# Side-chain chemistry of a minibinder against an HxlR-type helix-turn-helix protein

This site asks a small binder to meet two kinds of surface at once. One is polar and rich in lysines, where any group stripped of water needs a new partner. The other is a largely nonpolar stretch of strand and proline-rich loop. The target is an HTH hxlR-type domain-containing protein from Pseudomonadota, possibly a single domain of it, and the binder is a helical miniprotein of 68 residues.

Target sequence: MSETSYAEHCALMRFVGIFSGKWILPIIYHLIEQNKPVRFSELGKVLSPITQKELSKQLKILEKNQLIQKTIYPEIPPKVEYQITALGLTLKQPIQNLGQWMDVYEKQMCENA

Starting binder sequence: PPNLSEKERAIAVIEIGYELLGDKLSKKLEKFFKEDEEDEEEMDEEDLIDALFEILEDSADEIEEALQ

Backbone model:
Amino acid sequence: MSETSYAEHCALMRFVGIFSGKWILPIIYHLIEQNKPVRFSELGKVLSPITQKELSKQLKILEKNQLIQKTIYPEIPPKVEYQITALGLTLKQPIQNLGQWMDVYEKQMCENA
Amino acid sequence: PPNLSEKERAIAVIEIGYELLGDKLSKKLEKFFKEDEEDEEEMDEEDLIDALFEILEDSADEIEEALQ
Repeated sequence: MSETSYAEHCALMRFVGIFSGKWILPIIYHLIEQNKPVRFSELGKVLSPITQKELSKQLKILEKNQLIQKTIYPEIPPKVEYQITALGLTLKQPIQNLGQWMDVYEKQMCENA
Repeated sequence: PPNLSEKERAIAVIEIGYELLGDKLSKKLEKFFKEDEEDEEEMDEEDLIDALFEILEDSADEIEEALQ
């Protein structure tokens, strides 16, 4: 009986498999906070200095995992909008918890100086 | 035409983008594809079309100016 890889058995490894890029958590969290359609160009400005190719790549990962939805308006000029899905919104609390942990950690590191 | 396929409509928008922006669009495409040469992942046709729409959307102000 062959075993699957460690990554397939570990939920955190599966999570990292989706959320491994530097920008992917900042991107999804911004869309969570906005909770409305956001244009591709706006995301690029908010998350500067992310490149257009990196932003496009990370958004594609999120869309393929059904965490965001993309709407293309094939007008001239075109609009490309992204919005968090109901599934993607369920990541709000886990991400906020990570942020809260980081705040406590940083405060403890400062107090130990 | 009243019922272009989604793909045919997407290609038409991209062609109009080229007509309006010319060399400016060519330079934006060159920059886009060179930004992440370290990640030499091939894009299928649908991914490429989506990227072109994103580039054109980021150029909306230039497109609006050209339409005047």

All structures and binding outcomes here are computed predictions, not measurements. Mutations are always in the binder. Each variant is built from and compared with the parent, meaning the best design up to that point.

## 1. D58E/A60V

It would seem that D58E/A60V leaves predicted affinity lower, and the parent stays. On the parent's third helix, D58 hydrogen-bonds to target Q52 and A60 rests against target P77. Both replacements are larger, but the variant cannot be placed reliably on the target, so neither the new contacts nor each mutation's share of the loss can be read.

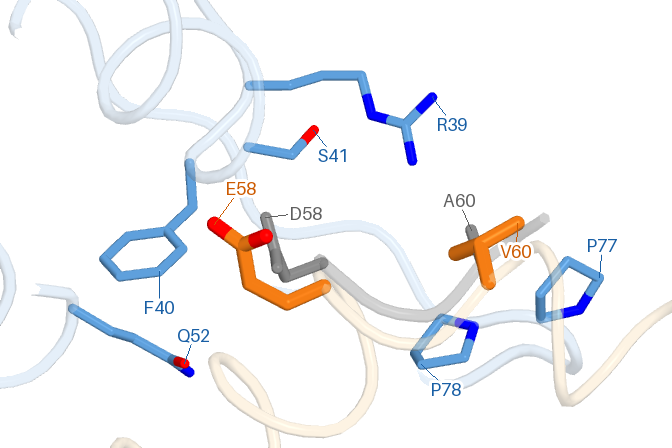
D58E/A60V near target S41, Q52 and P77, with old side chains in gray, new ones in orange and target residues in blue. Only one of the repeated predictions is pictured each time, with dashes for its possible hydrogen bonds; the text goes by what most predictions agree on, which may be fewer bonds.

## 2. E54K/I55K

The E54K/I55K variant, modelled with the target, is seemingly a much weaker binder and is dropped. Binder E54 lies against target F40 and V80 and hydrogen-bonds to target S56 and Y82, while binder I55 only grazes target Q52. The variant has no dependable pose. Lysine cannot accept hydrogen bonds from hydroxyls as glutamate does, a plausible cause, although I55K may contribute.

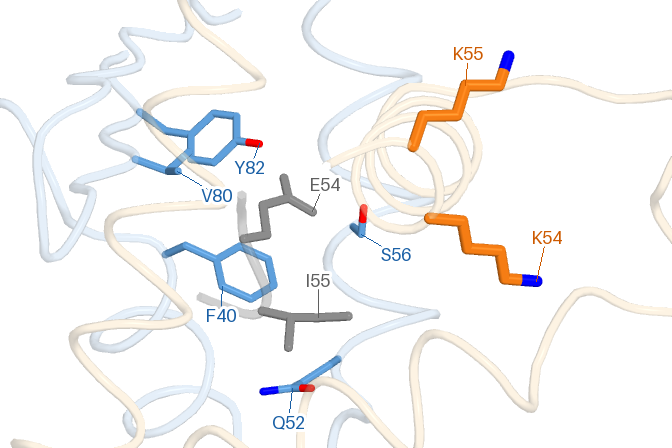
E54K/I55K laid onto the parent's pose, beside target F40, Q52, S56, V80 and Y82.

## 3. I63A/E64D

The computed verdict on I63A/E64D is inconsequential, so the parent stays. Binder I63 and E64 both touch target P77, and their shorter replacements make no lasting contact. Elsewhere, binder V13 leaves the target's proline-rich loop, while binder L4 reaches target P74 and binder I16 reaches target P74 and P78. These gains may offset the losses.

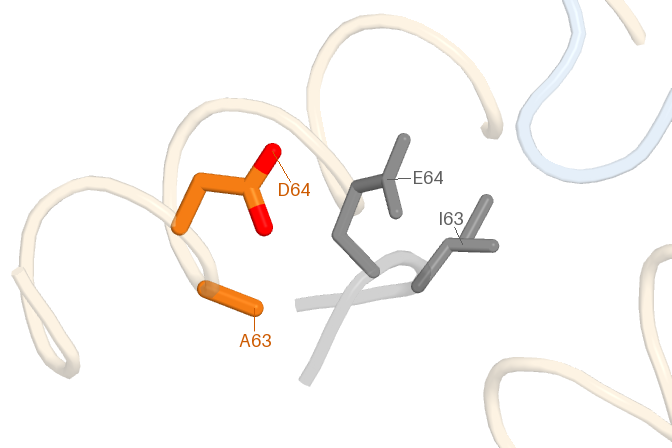
I63A/E64D, with the parent laid onto the new pose and no target residue near enough to draw.

## 4. R9H/I63A

The binder is changed by R9H/I63A. What follows for predicted binding is impairment, and the pair is discarded. In the parent, R9 meets target P74 and I63 meets target P77; the variant's placement is uncertain. Since I63A is tolerated alongside E64D, suspicion falls on histidine or on the combination, but neither mutation is tested alone.

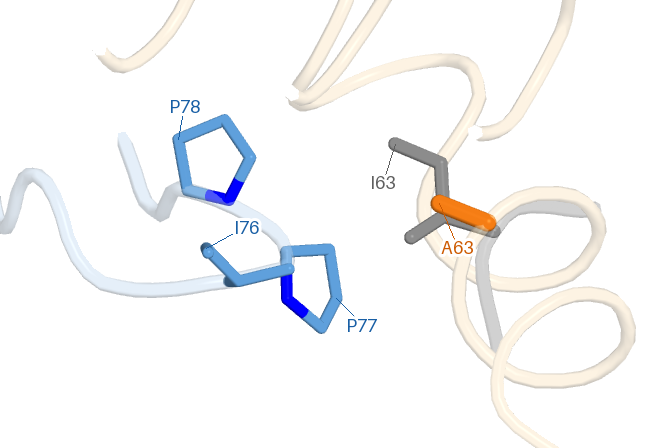
The I63A mutation beside target I76, P77 and P78.

## 5. E57D

E57D appears to leave predicted affinity higher, and this variant becomes the parent. Binder E57 forms a salt bridge with target R39 and hydrogen-bonds to target S41 and the backbone of target F40. Aspartate keeps the bridge and the serine bonds, gives up target F40 and P78, and adds backbone-mediated hydrogen bonds with target R39 and V80. With one methylene fewer, the same charge probably sits more snugly in this polar niche.

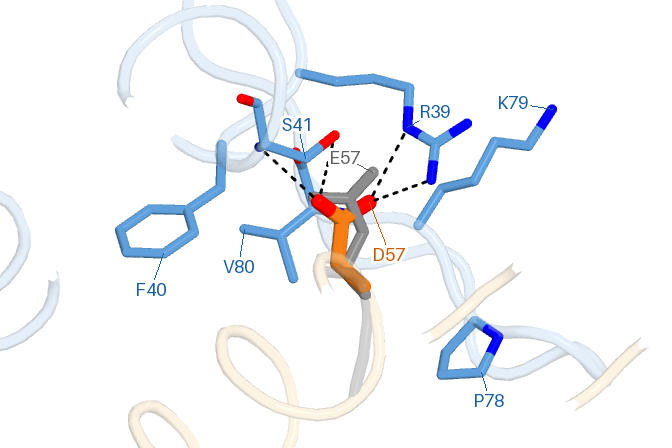
E57D among target R39, F40, S41, K79 and V80.

## 6. D50M

Modelled in complex, D50M is seemingly a weaker binder and is not kept. Binder D50 forms a salt bridge with target K70, whereas methionine simply lies against target K70 and I72. Binder E54 and D57 also lose touch with target V80. Nonpolar contact seems a poor substitute for a polar partner to the lysine.

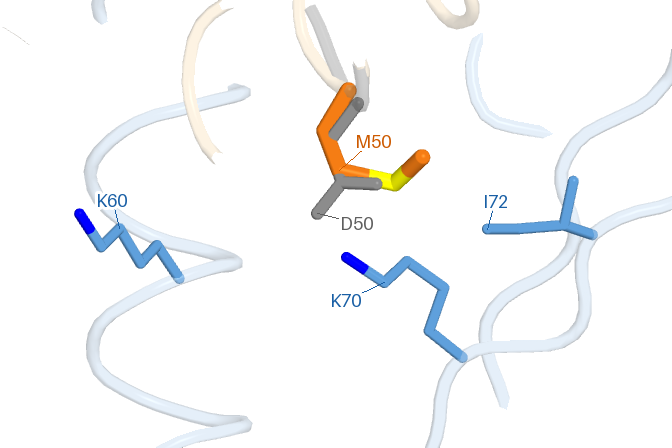
D50M beside target K60, K70 and I72.

## 7. R9M

For R9M, the predicted effect is inconsequential, and arginine stays. Both side chains lean on target P74. That contact probably uses the aliphatic stem of arginine, which methionine can mimic without a charge.

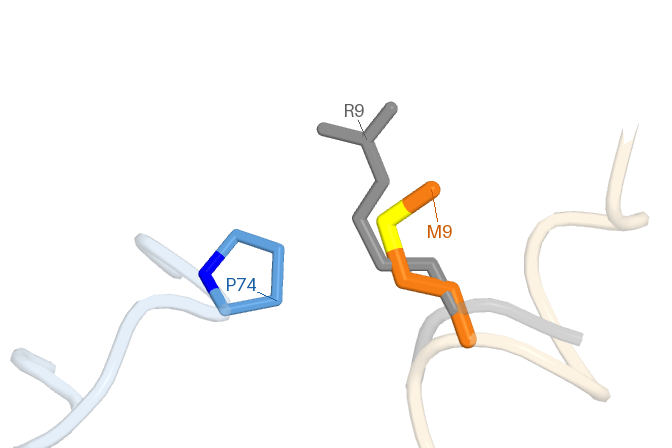
R9M next to target P74.

## 8. V13A/L67I

With V13A/L67I, what follows for modelled binding is impairment, so the parent stands. Binder V13 nestles among target P74, I76 and P78, and alanine holds none of them steadily. Binder position 67 only brushes target I76 with either side chain. Binder D50 also comes near the like-charged target E63. Lost valine packing is the likeliest explanation, though the mutations are not separated.

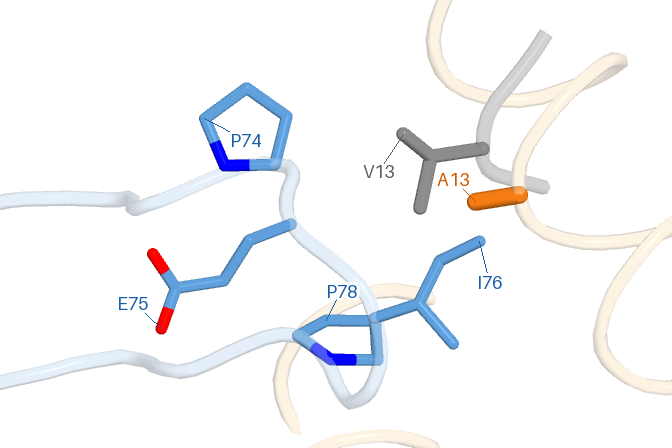
The V13A mutation facing target P74, E75, I76 and P78.

## 9. E35Q/D50N

It would seem that E35Q/D50N raises predicted affinity, and both mutations are carried forward. Each turns an acid into its neutral amide. Binder Q35 keeps the glutamate's contacts with target T51 and K53 and adds backbone-mediated hydrogen bonds with target Q52 and K53. Binder N50 replaces the salt bridge to target K70 with a hydrogen bond.

Amides both donate and accept hydrogen bonds, which may suit exposed backbone. Read with D50M, the result suggests that position 50 needs polarity more than charge, but the gain belongs to the pair.

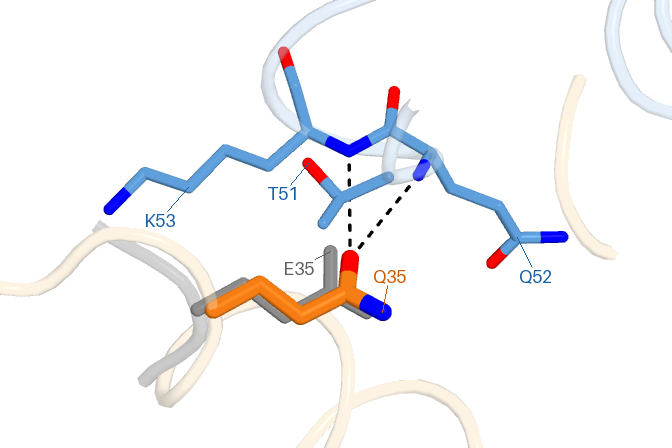
The E35Q mutation beside target T51, Q52 and K53.

## 10. E54F

The E54F variant is modelled as a much weaker binder and is set aside. Phenylalanine touches the same target residues as glutamate, F40, S56, V80 and Y82, but loses the hydrogen bonds to the serine and tyrosine. Covering their hydroxyls without offering a partner is probably costly. Binder F32, Q35 and F53 also lose contacts, and new salt bridges from binder D44 and E46 to target K60 and K64 evidently do not compensate.

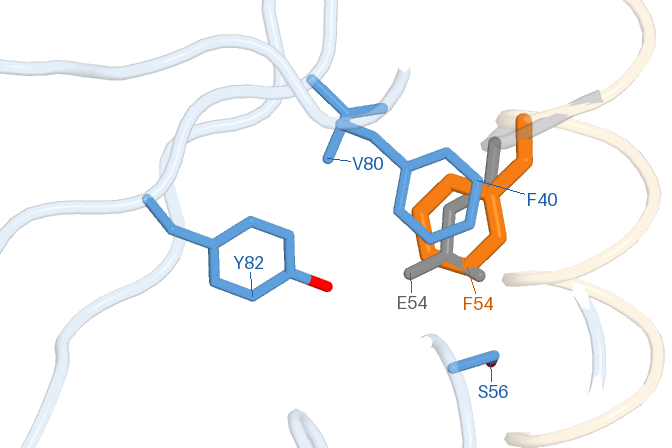
E54F among target F40, S56, V80 and Y82.

## 11. F32Y/E54D

The computed verdict on F32Y/E54D is strongly detrimental, and the parent stays. Binder Y32 retains contact with target Q52 and K53 but loses target S56. Binder D54 still hydrogen-bonds to target S56 and Y82, yet leaves target V80 and pairs with target K70, which loses its bond to binder N50. The shorter acid may distort this network, or the added tyrosine hydroxyl may fit poorly; the variant cannot distinguish the two.

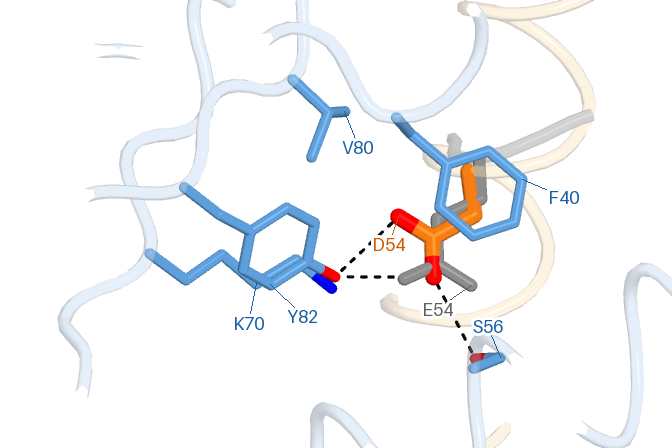
The E54D mutation with target F40, S56, K70, V80 and Y82.

## 12. D58Q/A60W

The binder is changed by D58Q/A60W. A large impairment of predicted binding follows, and neither mutation is kept. In the parent, D58 touches target S41 and hydrogen-bonds to target Q52, while A60 meets target P77. No trustworthy pose emerges for the variant. As with D58E/A60V, a longer residue at 58 accompanies a bulkier one at 60, so the cause remains ambiguous.

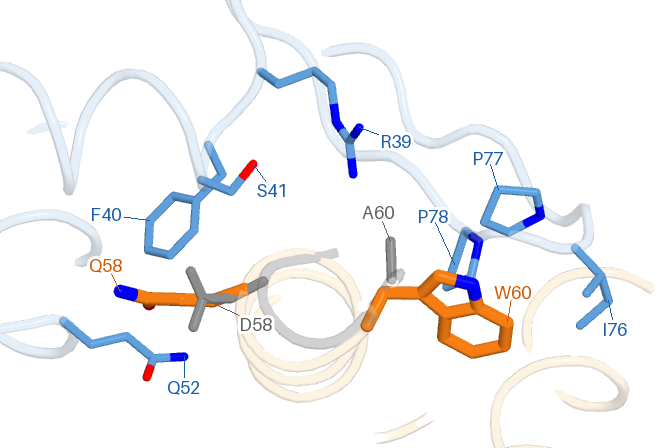
D58Q/A60W near target R39, S41, Q52 and P77.

## 13. F53M

F53M appears to leave predicted affinity higher and joins the parent. Binder F53 contacts target I72, P74, P78 and V80, of which methionine keeps only P78. Binder E54 also stops packing against target S56, though their hydrogen bond remains. The contacts do not explain the gain. One possibility is that a flexible chain is easier to accommodate here than a rigid ring.

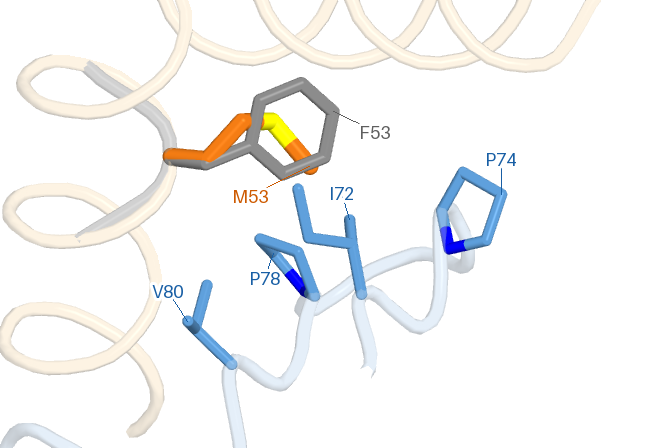
F53M beside target I72, P74, P78 and V80.

## 14. L56E

Modelled with the target, L56E is seemingly a far weaker binder, so leucine stays. Either side chain lies against target P78, but glutamate brings a charge to a nonpolar ring that cannot replace its lost water. Next door, binder D57 loses its backbone hydrogen bond to target R39 and its contact with target K79. Both effects may contribute, despite a new contact between binder L67 and target I76.

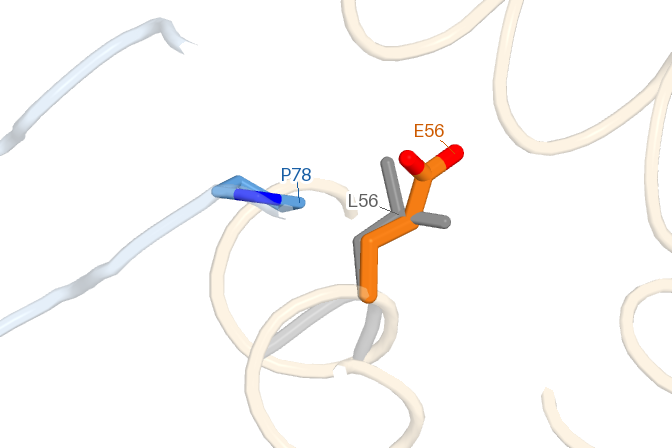
L56E next to target P78.

## 15. D36F

For D36F, the predicted verdict is strongly detrimental, and the mutation is dropped. Binder D36, in a loop, hydrogen-bonds to target T51 while sitting near the like-charged target E54. Phenylalanine removes that repulsion but abandons the threonine for target K53. Binder F32 loses target Q52 and S56, and binder F33 loses its backbone bond to target K53. Although binder D39 and M53 gain contacts, the small polar residue seems important for seating this region.

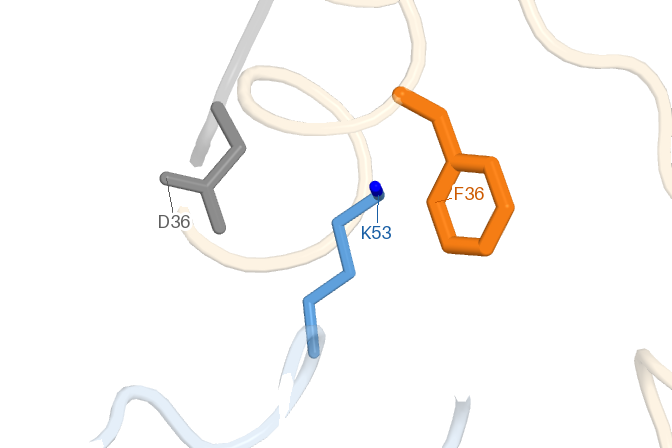
D36F near target K53, with the parent laid onto the new pose.

## 16. R9V/A60F

R9V/A60F has no net effect on predicted binding, and the parent is retained. Binder V9 touches target P74 as arginine does. Binder F60 keeps alanine's contact with target P77 and extends to target R39 and K79, without evident reward. Position 60 can apparently take some bulk, which hints that the changes at 58 matter in variants 1 and 12, though valine and tryptophan need not behave like phenylalanine.

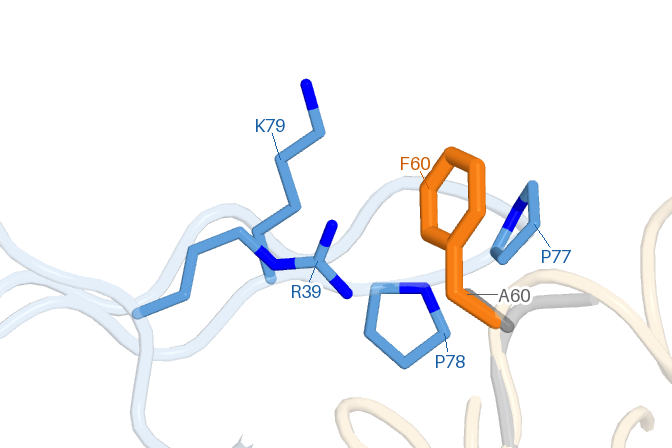
The A60F mutation with target R39, P77, P78 and K79.

## 17. F33L/E64K

It would seem that F33L/E64K leaves predicted affinity higher, and the variant becomes the parent. Binder position 33 hydrogen-bonds to target K53 through its backbone both before and after, and binder position 64 stays against target P77. These unchanged contacts offer no explanation. The pair might improve the binder's own packing or ease repulsion along its acidic third helix.

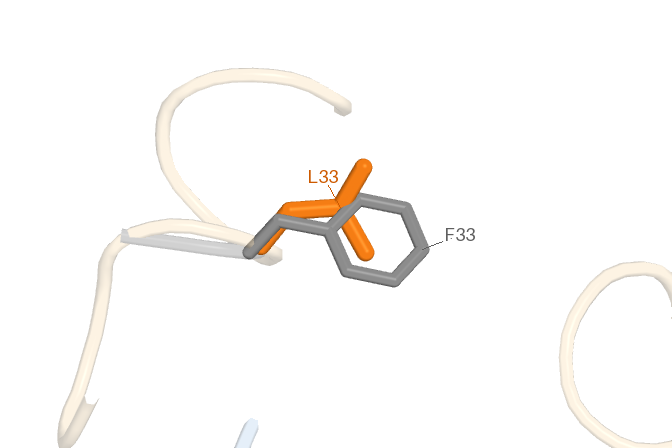
The F33L mutation, with no target residue close enough to draw.

## 18. D47K

The D47K variant, modelled in complex, is seemingly a weaker binder and is not adopted. Binder D47 forms a salt bridge with target K60. Lysine still touches that residue, but two positive groups now stand in place of an attractive pair, which probably accounts for the loss.

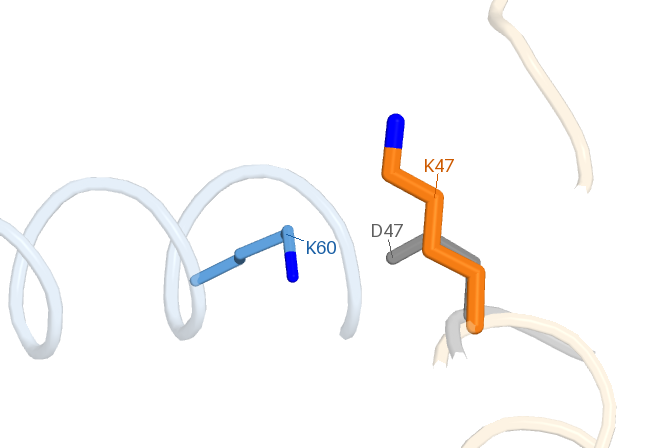
D47K beside target K60.

## 19. K64M

The computed verdict on K64M is inconsequential, and lysine stays. Both residues rest on target P77. The contact seems to use the hydrocarbon part of the side chain, with no particular need for positive charge.

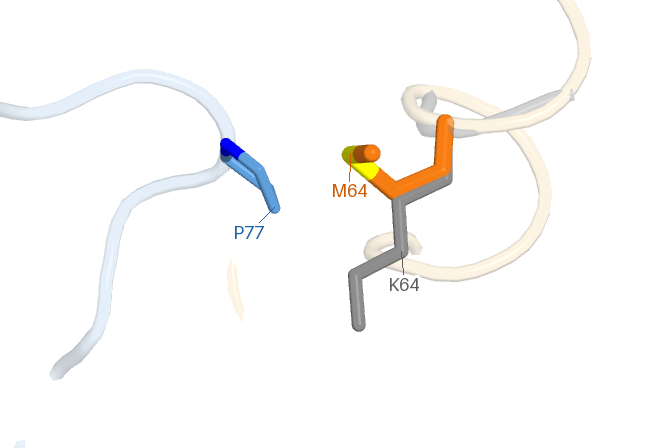
K64M next to target P77.

## The best design

The best design is variant 17, which carries F33L/E35Q/D50N/F53M/E57D/E64K relative to the start. It ranks far above the starting binder in predicted binding, and its interface is modelled with confidence.

Final binder sequence: PPNLSEKERAIAVIEIGYELLGDKLSKKLEKFLKQDEEDEEEMDEEDLINALMEILDDSADEIKEALQ

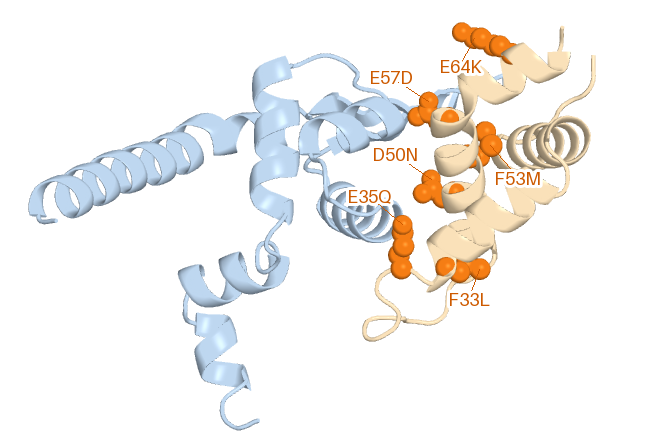
The whole final complex, with the target in pale blue, the binder in pale orange and side chains that differ from the start as orange spheres.

## What this target wants from a binder

The predictions favor a precisely sized polar centre on the binder's third helix. Position 54 is best as glutamate, reaching the hydroxyls of target S56 and Y82. Position 57 prefers aspartate to glutamate against target R39 and S41. Binder D58, facing target Q52, looks worth keeping, although it is only ever changed together with position 60. Further along, an acid at 47 suits target K60, and a polar group at 50 suits target K70.

Against the target's proline-rich loop, the predictions favor moderately sized nonpolar residues: methionine at binder position 53, leucine at 56 and probably valine at 13. Near target T51 to K53, they favor binder D36 and, on the evidence of paired mutations, F32, L33 and Q35. Binder positions 9, 60 and 64 are more permissive, each accepting some quite different side chains.

The changes to avoid, by these predictions, are nonpolar replacements for the polar contacts at 36, 50 and 54, an acid at 56, and charge reversal at 47 and probably 54. A side chain that touches more of the target is not necessarily favored over one that matches its neighbours in size and chemistry.